How does a small helical protein take hold of a surface that is both greasy and positively charged? The target is a zinc ribbon family protein from Actinomycetospora, possibly a single domain of it. The site consists mostly of strands, where phenylalanines, leucines and valines lie among arginines, threonines and exposed backbone groups. Each offers a different kind of chemistry to the partner, an 84-residue minibinder with four helices.

Target sequence: MLIFGTRRTAQQLAVLMLTCPQGHPAAHTVTRFVTRFTLFFVPTFRVRTRHVVQCTLCGQSGQVPSSTAEELVRQAAAA

Starting binder sequence: SNGEEESEADKEEMKRDKKILKKLIPMFEKMGVDPEIISILKQVAKADTEKENRKLFKPLVKVAVKKAGGSKKDEENMLAVLNQ

The predicted pose of the binder on its target:
């Protein structure tokens, strides 16, 4: 058993109506994934952060930059 | 490929993570964690960006797997998170 590893957490940041790349309007989720190194099962430092936008109708998803995710979160809050 | 830009929220989380790590390092030393691992963690504690953390993660994993008696496959599996 190794005393170190990684732990990935997911946090849904927003849900908003967007037009899917497939052309249909649908609710999309914006989710942040953070991976941290763990030692003695204690998360220590971030290794990787991703933001994923996913269409809830068809499941198509894609990674977006942090700035795009922030804009989408603001857009969702203003609705 | 994943958006290299860092937000103000990202910077604040990095500061918090760095602060916590600095408190954890003496505890890991008292527990007898290998000095090579401690040395790399101290370098991570000084890093300002996630990209710098990723650069230090590779040698950290290599040393940690070796010291734990892990295989090359264990090392590869841990490093795979960098490709996700």

All structures here are computed, and each verdict rests on a predicted score for the interface, with no affinity ever measured. Every mutation is made in the binder. Each variant is built on and compared with the incumbent, the best design so far, which at first is the starting design.

Problem: Binder E50, in helix 3, lies along target R46, V47, R48 and T49 and hydrogen-bonds to T49, including its backbone. How does E50->Q fare?

Solution: The variant is inferior by the score. Glutamine keeps the hydrogen bonds and most of the packing, though it no longer packs against target T49. Since the shape hardly changes, the likely cost is the loss of a negative charge beside the target's arginines.

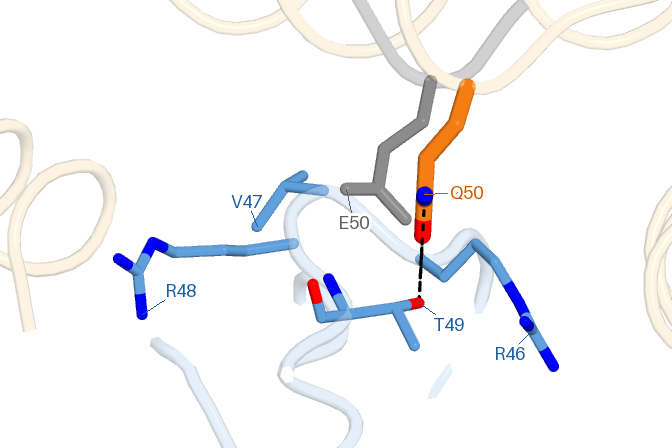
E50->Q beside target R46, V47, R48 and T49, with the old side chain in gray, the new one in orange and target residues in blue. In every panel, a dashed line is a polar contact in that particular model; the text follows the consensus of the predictions, so the two can differ.

Problem: In helix 1, binder E13 forms salt bridges with target R32 and R46. What follows from E13->I?

Solution: The score is about the same, and the incumbent stays. Isoleucine gives up the salt bridges and rests against target R46. Exposed ion pairs compete with water and may be worth little here, or the new packing may offset their loss.

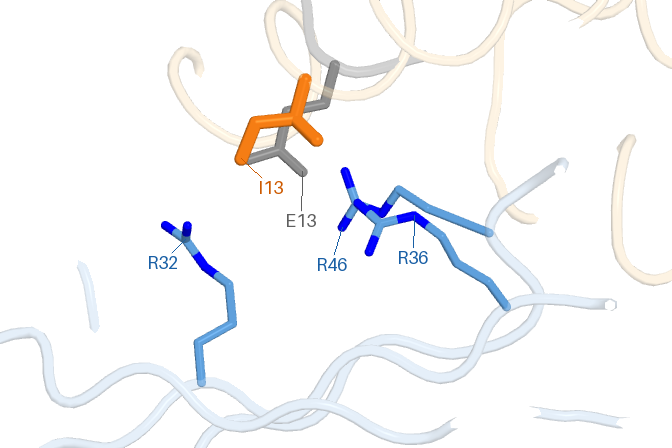
E13->I with target R32, R36 and R46.

Problem: Binder F57, in helix 3, packs against target T6, F37, F45 and V47. What does F57->Q do?

Solution: By the score, this variant is far inferior. Glutamine only grazes target V47. Contacts shift elsewhere too: binder V33 leaves target L39 and binder V81 leaves target T35, while binder L41, L82 and N83 find new partners. A polar amide probably cannot replace a ring that fills the space among several largely nonpolar side chains.

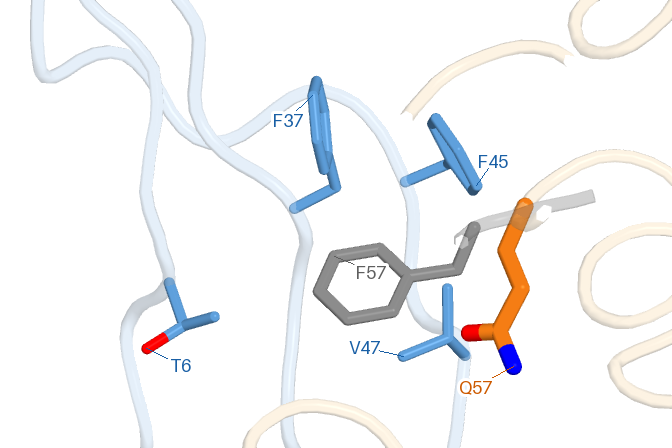
F57->Q with target T6, F37, F45 and V47.

Problem: Binder E50 runs along the target strand from R46 to T49, hydrogen-bonding to the latter. What is the effect of E50->Y?

Solution: The result is inferior by the score. Tyrosine touches only target R46, the hydrogen bonds to T49 disappear, and binder R54 stops packing against target V47. The ring appears to fit this strand poorly, and like glutamine it lacks the negative charge.

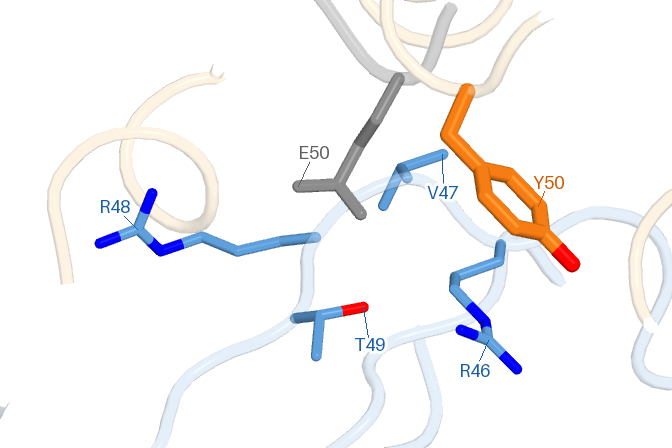
E50->Y with target R46, V47, R48 and T49.

Problem: Binder Q84, the last residue of the chain, makes a backbone hydrogen bond with target R48. How does Q84->R compare?

Solution: The score does not separate it from the incumbent, which is kept. The backbone hydrogen bond now goes to target R50. A chain end can probably rearrange easily, and a bond made through the backbone asks little of the side chain.

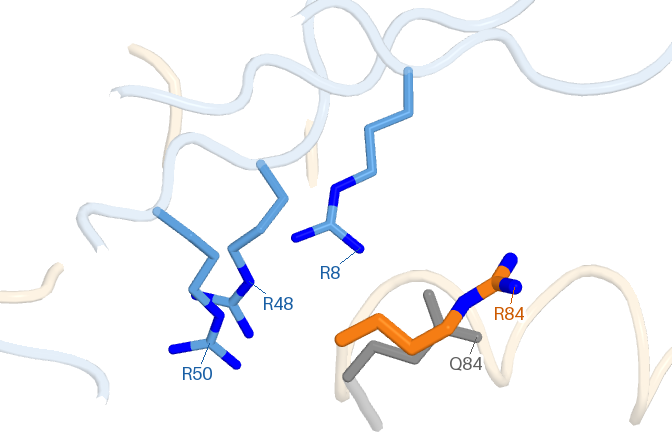
Q84->R with target R8, R48 and R50.

Problem: Binder L41, in helix 2, rests against target F45. What happens with L41->K?

Solution: The variant is far inferior by the score. The prediction no longer settles on a reliable arrangement of the two proteins, so no new contacts can be described. Plausibly, lysine both removes a nonpolar partner for target F45 and puts a charge where water cannot easily reach it.

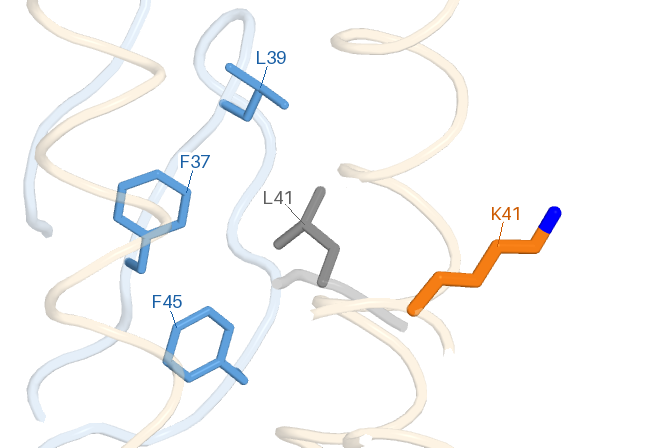
L41->K, laid onto the earlier design's pose, with target F37, L39 and F45.

Problem: Binder V65, in helix 3, touches target F4. What comes of V65->L?

Solution: The two designs are roughly level by the score, so valine remains. Leucine keeps the contact with target F4 and also reaches target L2. There seems to be room for either aliphatic side chain, but the extra reach brings no evident benefit.

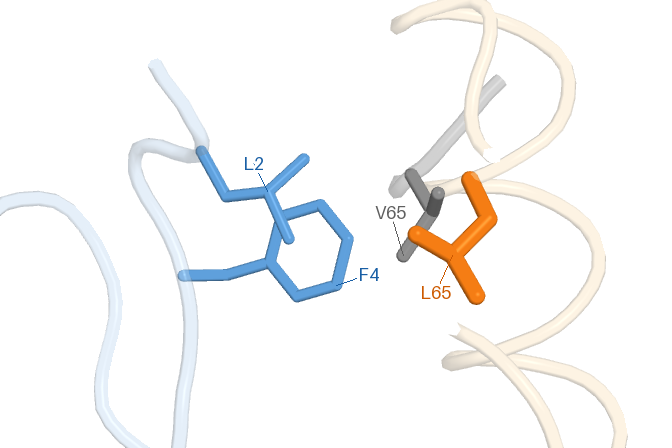
V65->L with target L2 and F4.

Problem: Binder E8, early in helix 1, just brushes target E70. What does E8->R do to the score?

Solution: It stays essentially unchanged. Arginine could in principle pair with the target's glutamate, but it too makes only glancing contact. The two positions are probably too loosely associated for a charge reversal to matter.

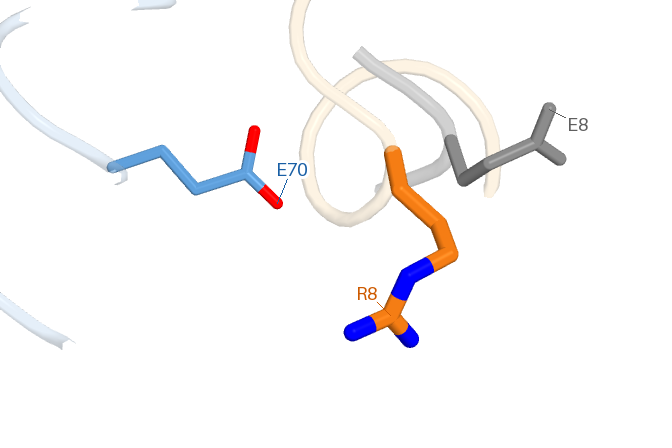
E8->R with target E70.

Problem: The incumbent still has E8, in faint contact with target E70. How does E8->N fare?

Solution: This is another near tie. Asparagine has no persistent contact with the target, which suggests that the position lies at the fringe of the site. Binder V81 also loses its packing against target T35, at no apparent cost.

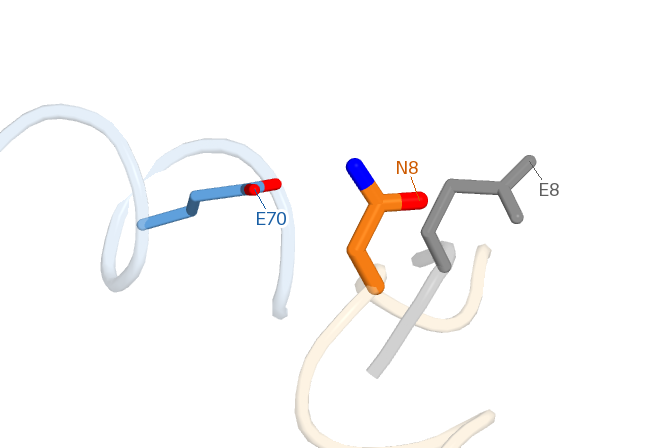
E8->N with target E70.

Problem: Binder V44, in helix 2, packs against target F45. What is the outcome of V44->Y?

Solution: The score marks it as far inferior. Tyrosine still touches target F45, but binder N53 and F57 both lose their packing against that ring, and binder V33 loses target L39. A new salt bridge from binder E13 to target R36 does not make up the difference. The bulky tyrosine likely crowds out its neighbours, so one preserved contact hides a disturbed cluster.

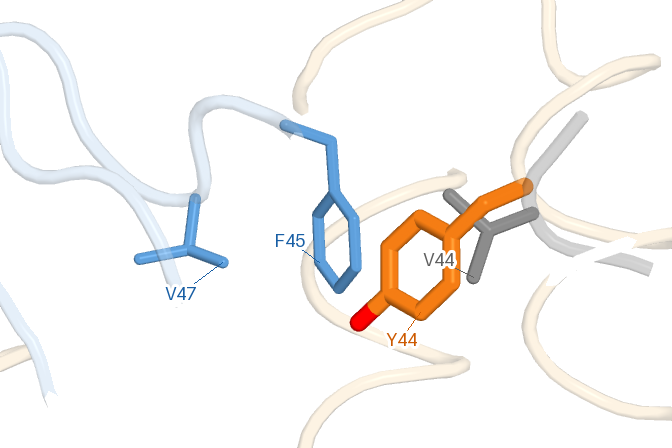
V44->Y with target F45 and V47.

Problem: Binder A64, in helix 3, lies against target F4. How does A64->K compare with the incumbent?

Solution: It is inferior by the score. Lysine packs against target F4 and hydrogen-bonds to the backbone of target L2, and binder L60 also gains contact with F4. However, binder V65 loses target F4 and binder M78 loses target G5. The long, charged side chain seems to shift the start of the target chain out of a fit that alanine allows.

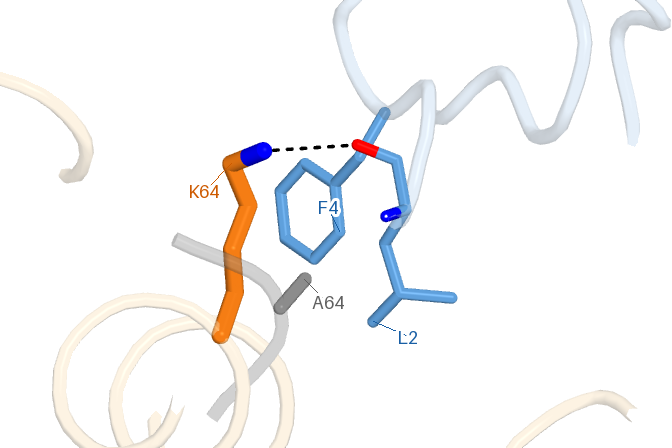
A64->K with target L2 and F4.

Problem: With binder V44 again in place against target F45, what does V44->I do?

Solution: The score is comparable, and the mutation is not carried forward. Isoleucine packs against target F45 with no changes elsewhere. Taken with the tyrosine result, this suggests that the space accepts one more carbon but not an aromatic ring.

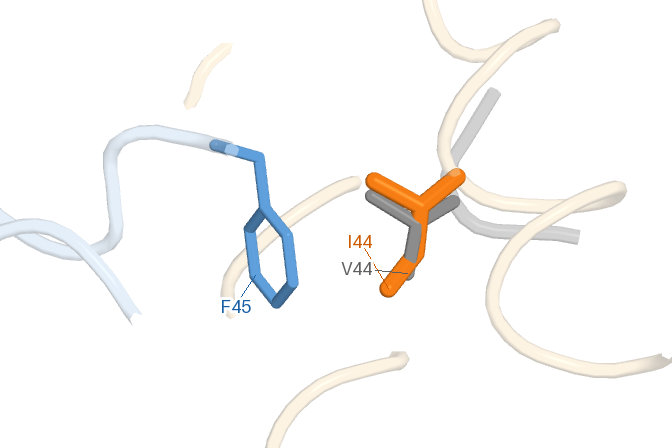
V44->I with target F45.

Problem: Binder F57 sits among target T6, F37, F45 and V47. What follows from F57->V?

Solution: Valine is inferior by the score, though less severely than glutamine. It keeps target F45 and V47 but misses T6 and F37. Binder V33 and V81 again lose contacts, while binder D17, L82 and N83 gain some. Nonpolar character apparently preserves part of the interaction, but spanning the whole patch seems to take a larger side chain.

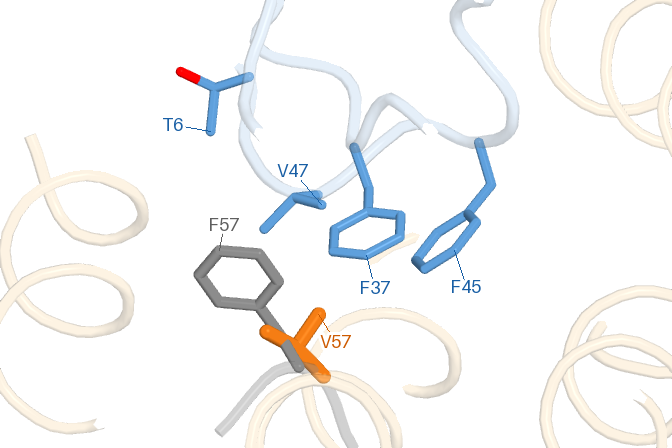
F57->V with target T6, F37, F45 and V47.

Problem: Binder E8 makes only marginal contact with target E70. What is the effect of E8->A?

Solution: The score hardly moves, and E8 stays. Alanine makes no lasting contact with the target. Acidic, basic, amide and small side chains now all give similar results, so this position probably contributes little to the predicted binding.

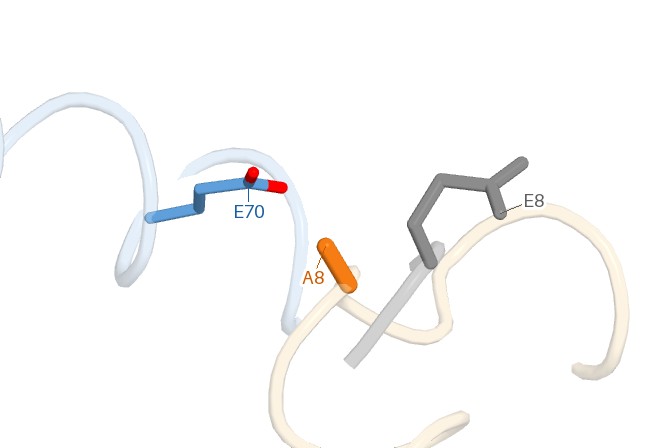
E8->A with target E70.

Problem: Binder F28, in helix 1, packs against target L39, F40 and T44. How does F28->Y fare?

Solution: The variant is superior by the score and becomes the incumbent. Tyrosine keeps that packing and adds a hydrogen bond to the backbone of target L39. Elsewhere, binder E13 gains a salt bridge with target R36 and binder I37 meets target L2, while binder V33 loses target L39 and F40. The likely advantage is a hydroxyl that finds a backbone partner while the ring stays in place, although the other shifts may contribute.

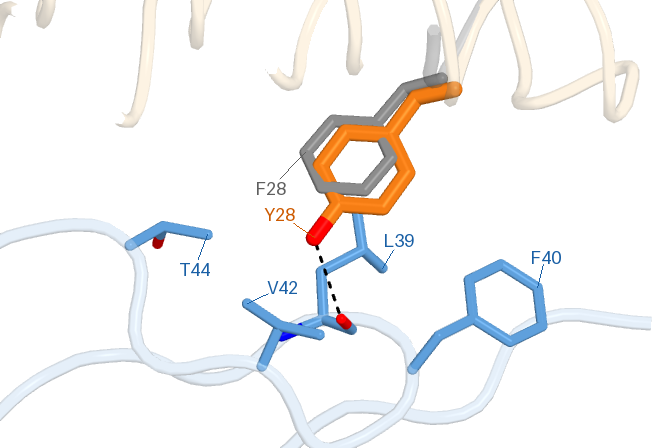
F28->Y with target L39, F40, V42 and T44.

Problem: In the incumbent, which now carries Y28, binder D17 in helix 1 forms a salt bridge with target R36. What does D17->E do?

Solution: By the score it is superior, and E17 is carried forward along with Y28. Glutamate pairs with both target R36 and R46, while binder E50 gives up a salt bridge it had with R46. The extra methylene probably lets the same charge reach between the arginines, a gain that seems to outweigh the lost pairing.

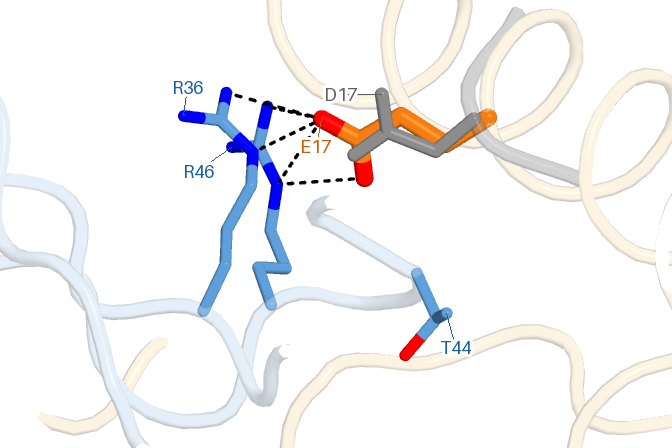
D17->E with target R36, T44 and R46.

Problem: Binder M14, also in helix 1, leans on target R46. What comes of M14->L?

Solution: The variant scores about as well as the incumbent, which stands. Leucine also packs against target R46, and binder E17 gains some packing there. Either nonpolar side chain seems able to lie along the arginine.

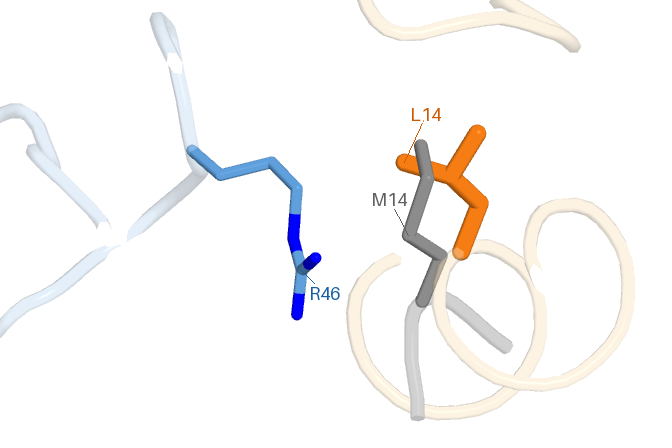
M14->L with target R46.

Problem: Binder L41 still packs against target F45 from helix 2. What happens with L41->G?

Solution: Glycine is inferior by the score. It has no stable contact with the target, and binder L21 loses target T44 while binder I37 loses target L2. Removing the side chain probably leaves a gap and may loosen the helix. Lysine cost more, though on an earlier incumbent, and both results point to a need for nonpolar bulk.

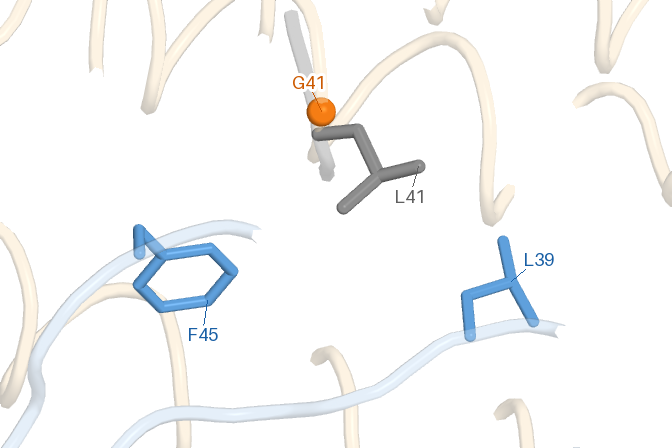
L41->G with target L39 and F45.

The best design overall combines F28->Y + D17->E. It is superior to the starting design by the score, and its interface is predicted with confidence.

Final binder sequence: SNGEEESEADKEEMKREKKILKKLIPMYEKMGVDPEIISILKQVAKADTEKENRKLFKPLVKVAVKKAGGSKKDEENMLAVLNQ

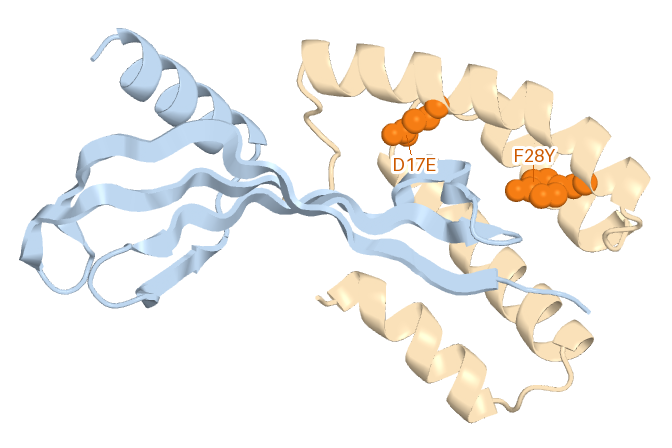
The whole final complex, with the target in pale blue, the binder in pale orange and the side chains that differ from the start as orange spheres.

What, then, does this target want from a binder? The predictions favor a closely fitted nonpolar core around target F37 and F45. That means a large aromatic at binder position 57, an aliphatic side chain such as leucine at 41, and valine or isoleucine at 44. Beside target F4, they favor alanine over lysine at binder position 64 and accept valine or leucine at 65.

Around that core, they favor well-placed polar groups. Tyrosine at binder position 28 packs against target L39, F40 and T44 while bonding to the L39 backbone. Glutamate at 17 reaches target R36 and R46, and glutamate at 50 follows the strand from target R46 to T49. Binder positions 8, 13, 14 and 84 tolerate the substitutions tried, so even a salt bridge is not always essential.

The changes to avoid, on these predictions, are a polar or smaller residue at binder position 57, lysine or glycine at 41, a bulky ring at 44, a long charged side chain at 64, and loss of the acid at 50. A new contact is best judged together with what it does to the neighbouring ones.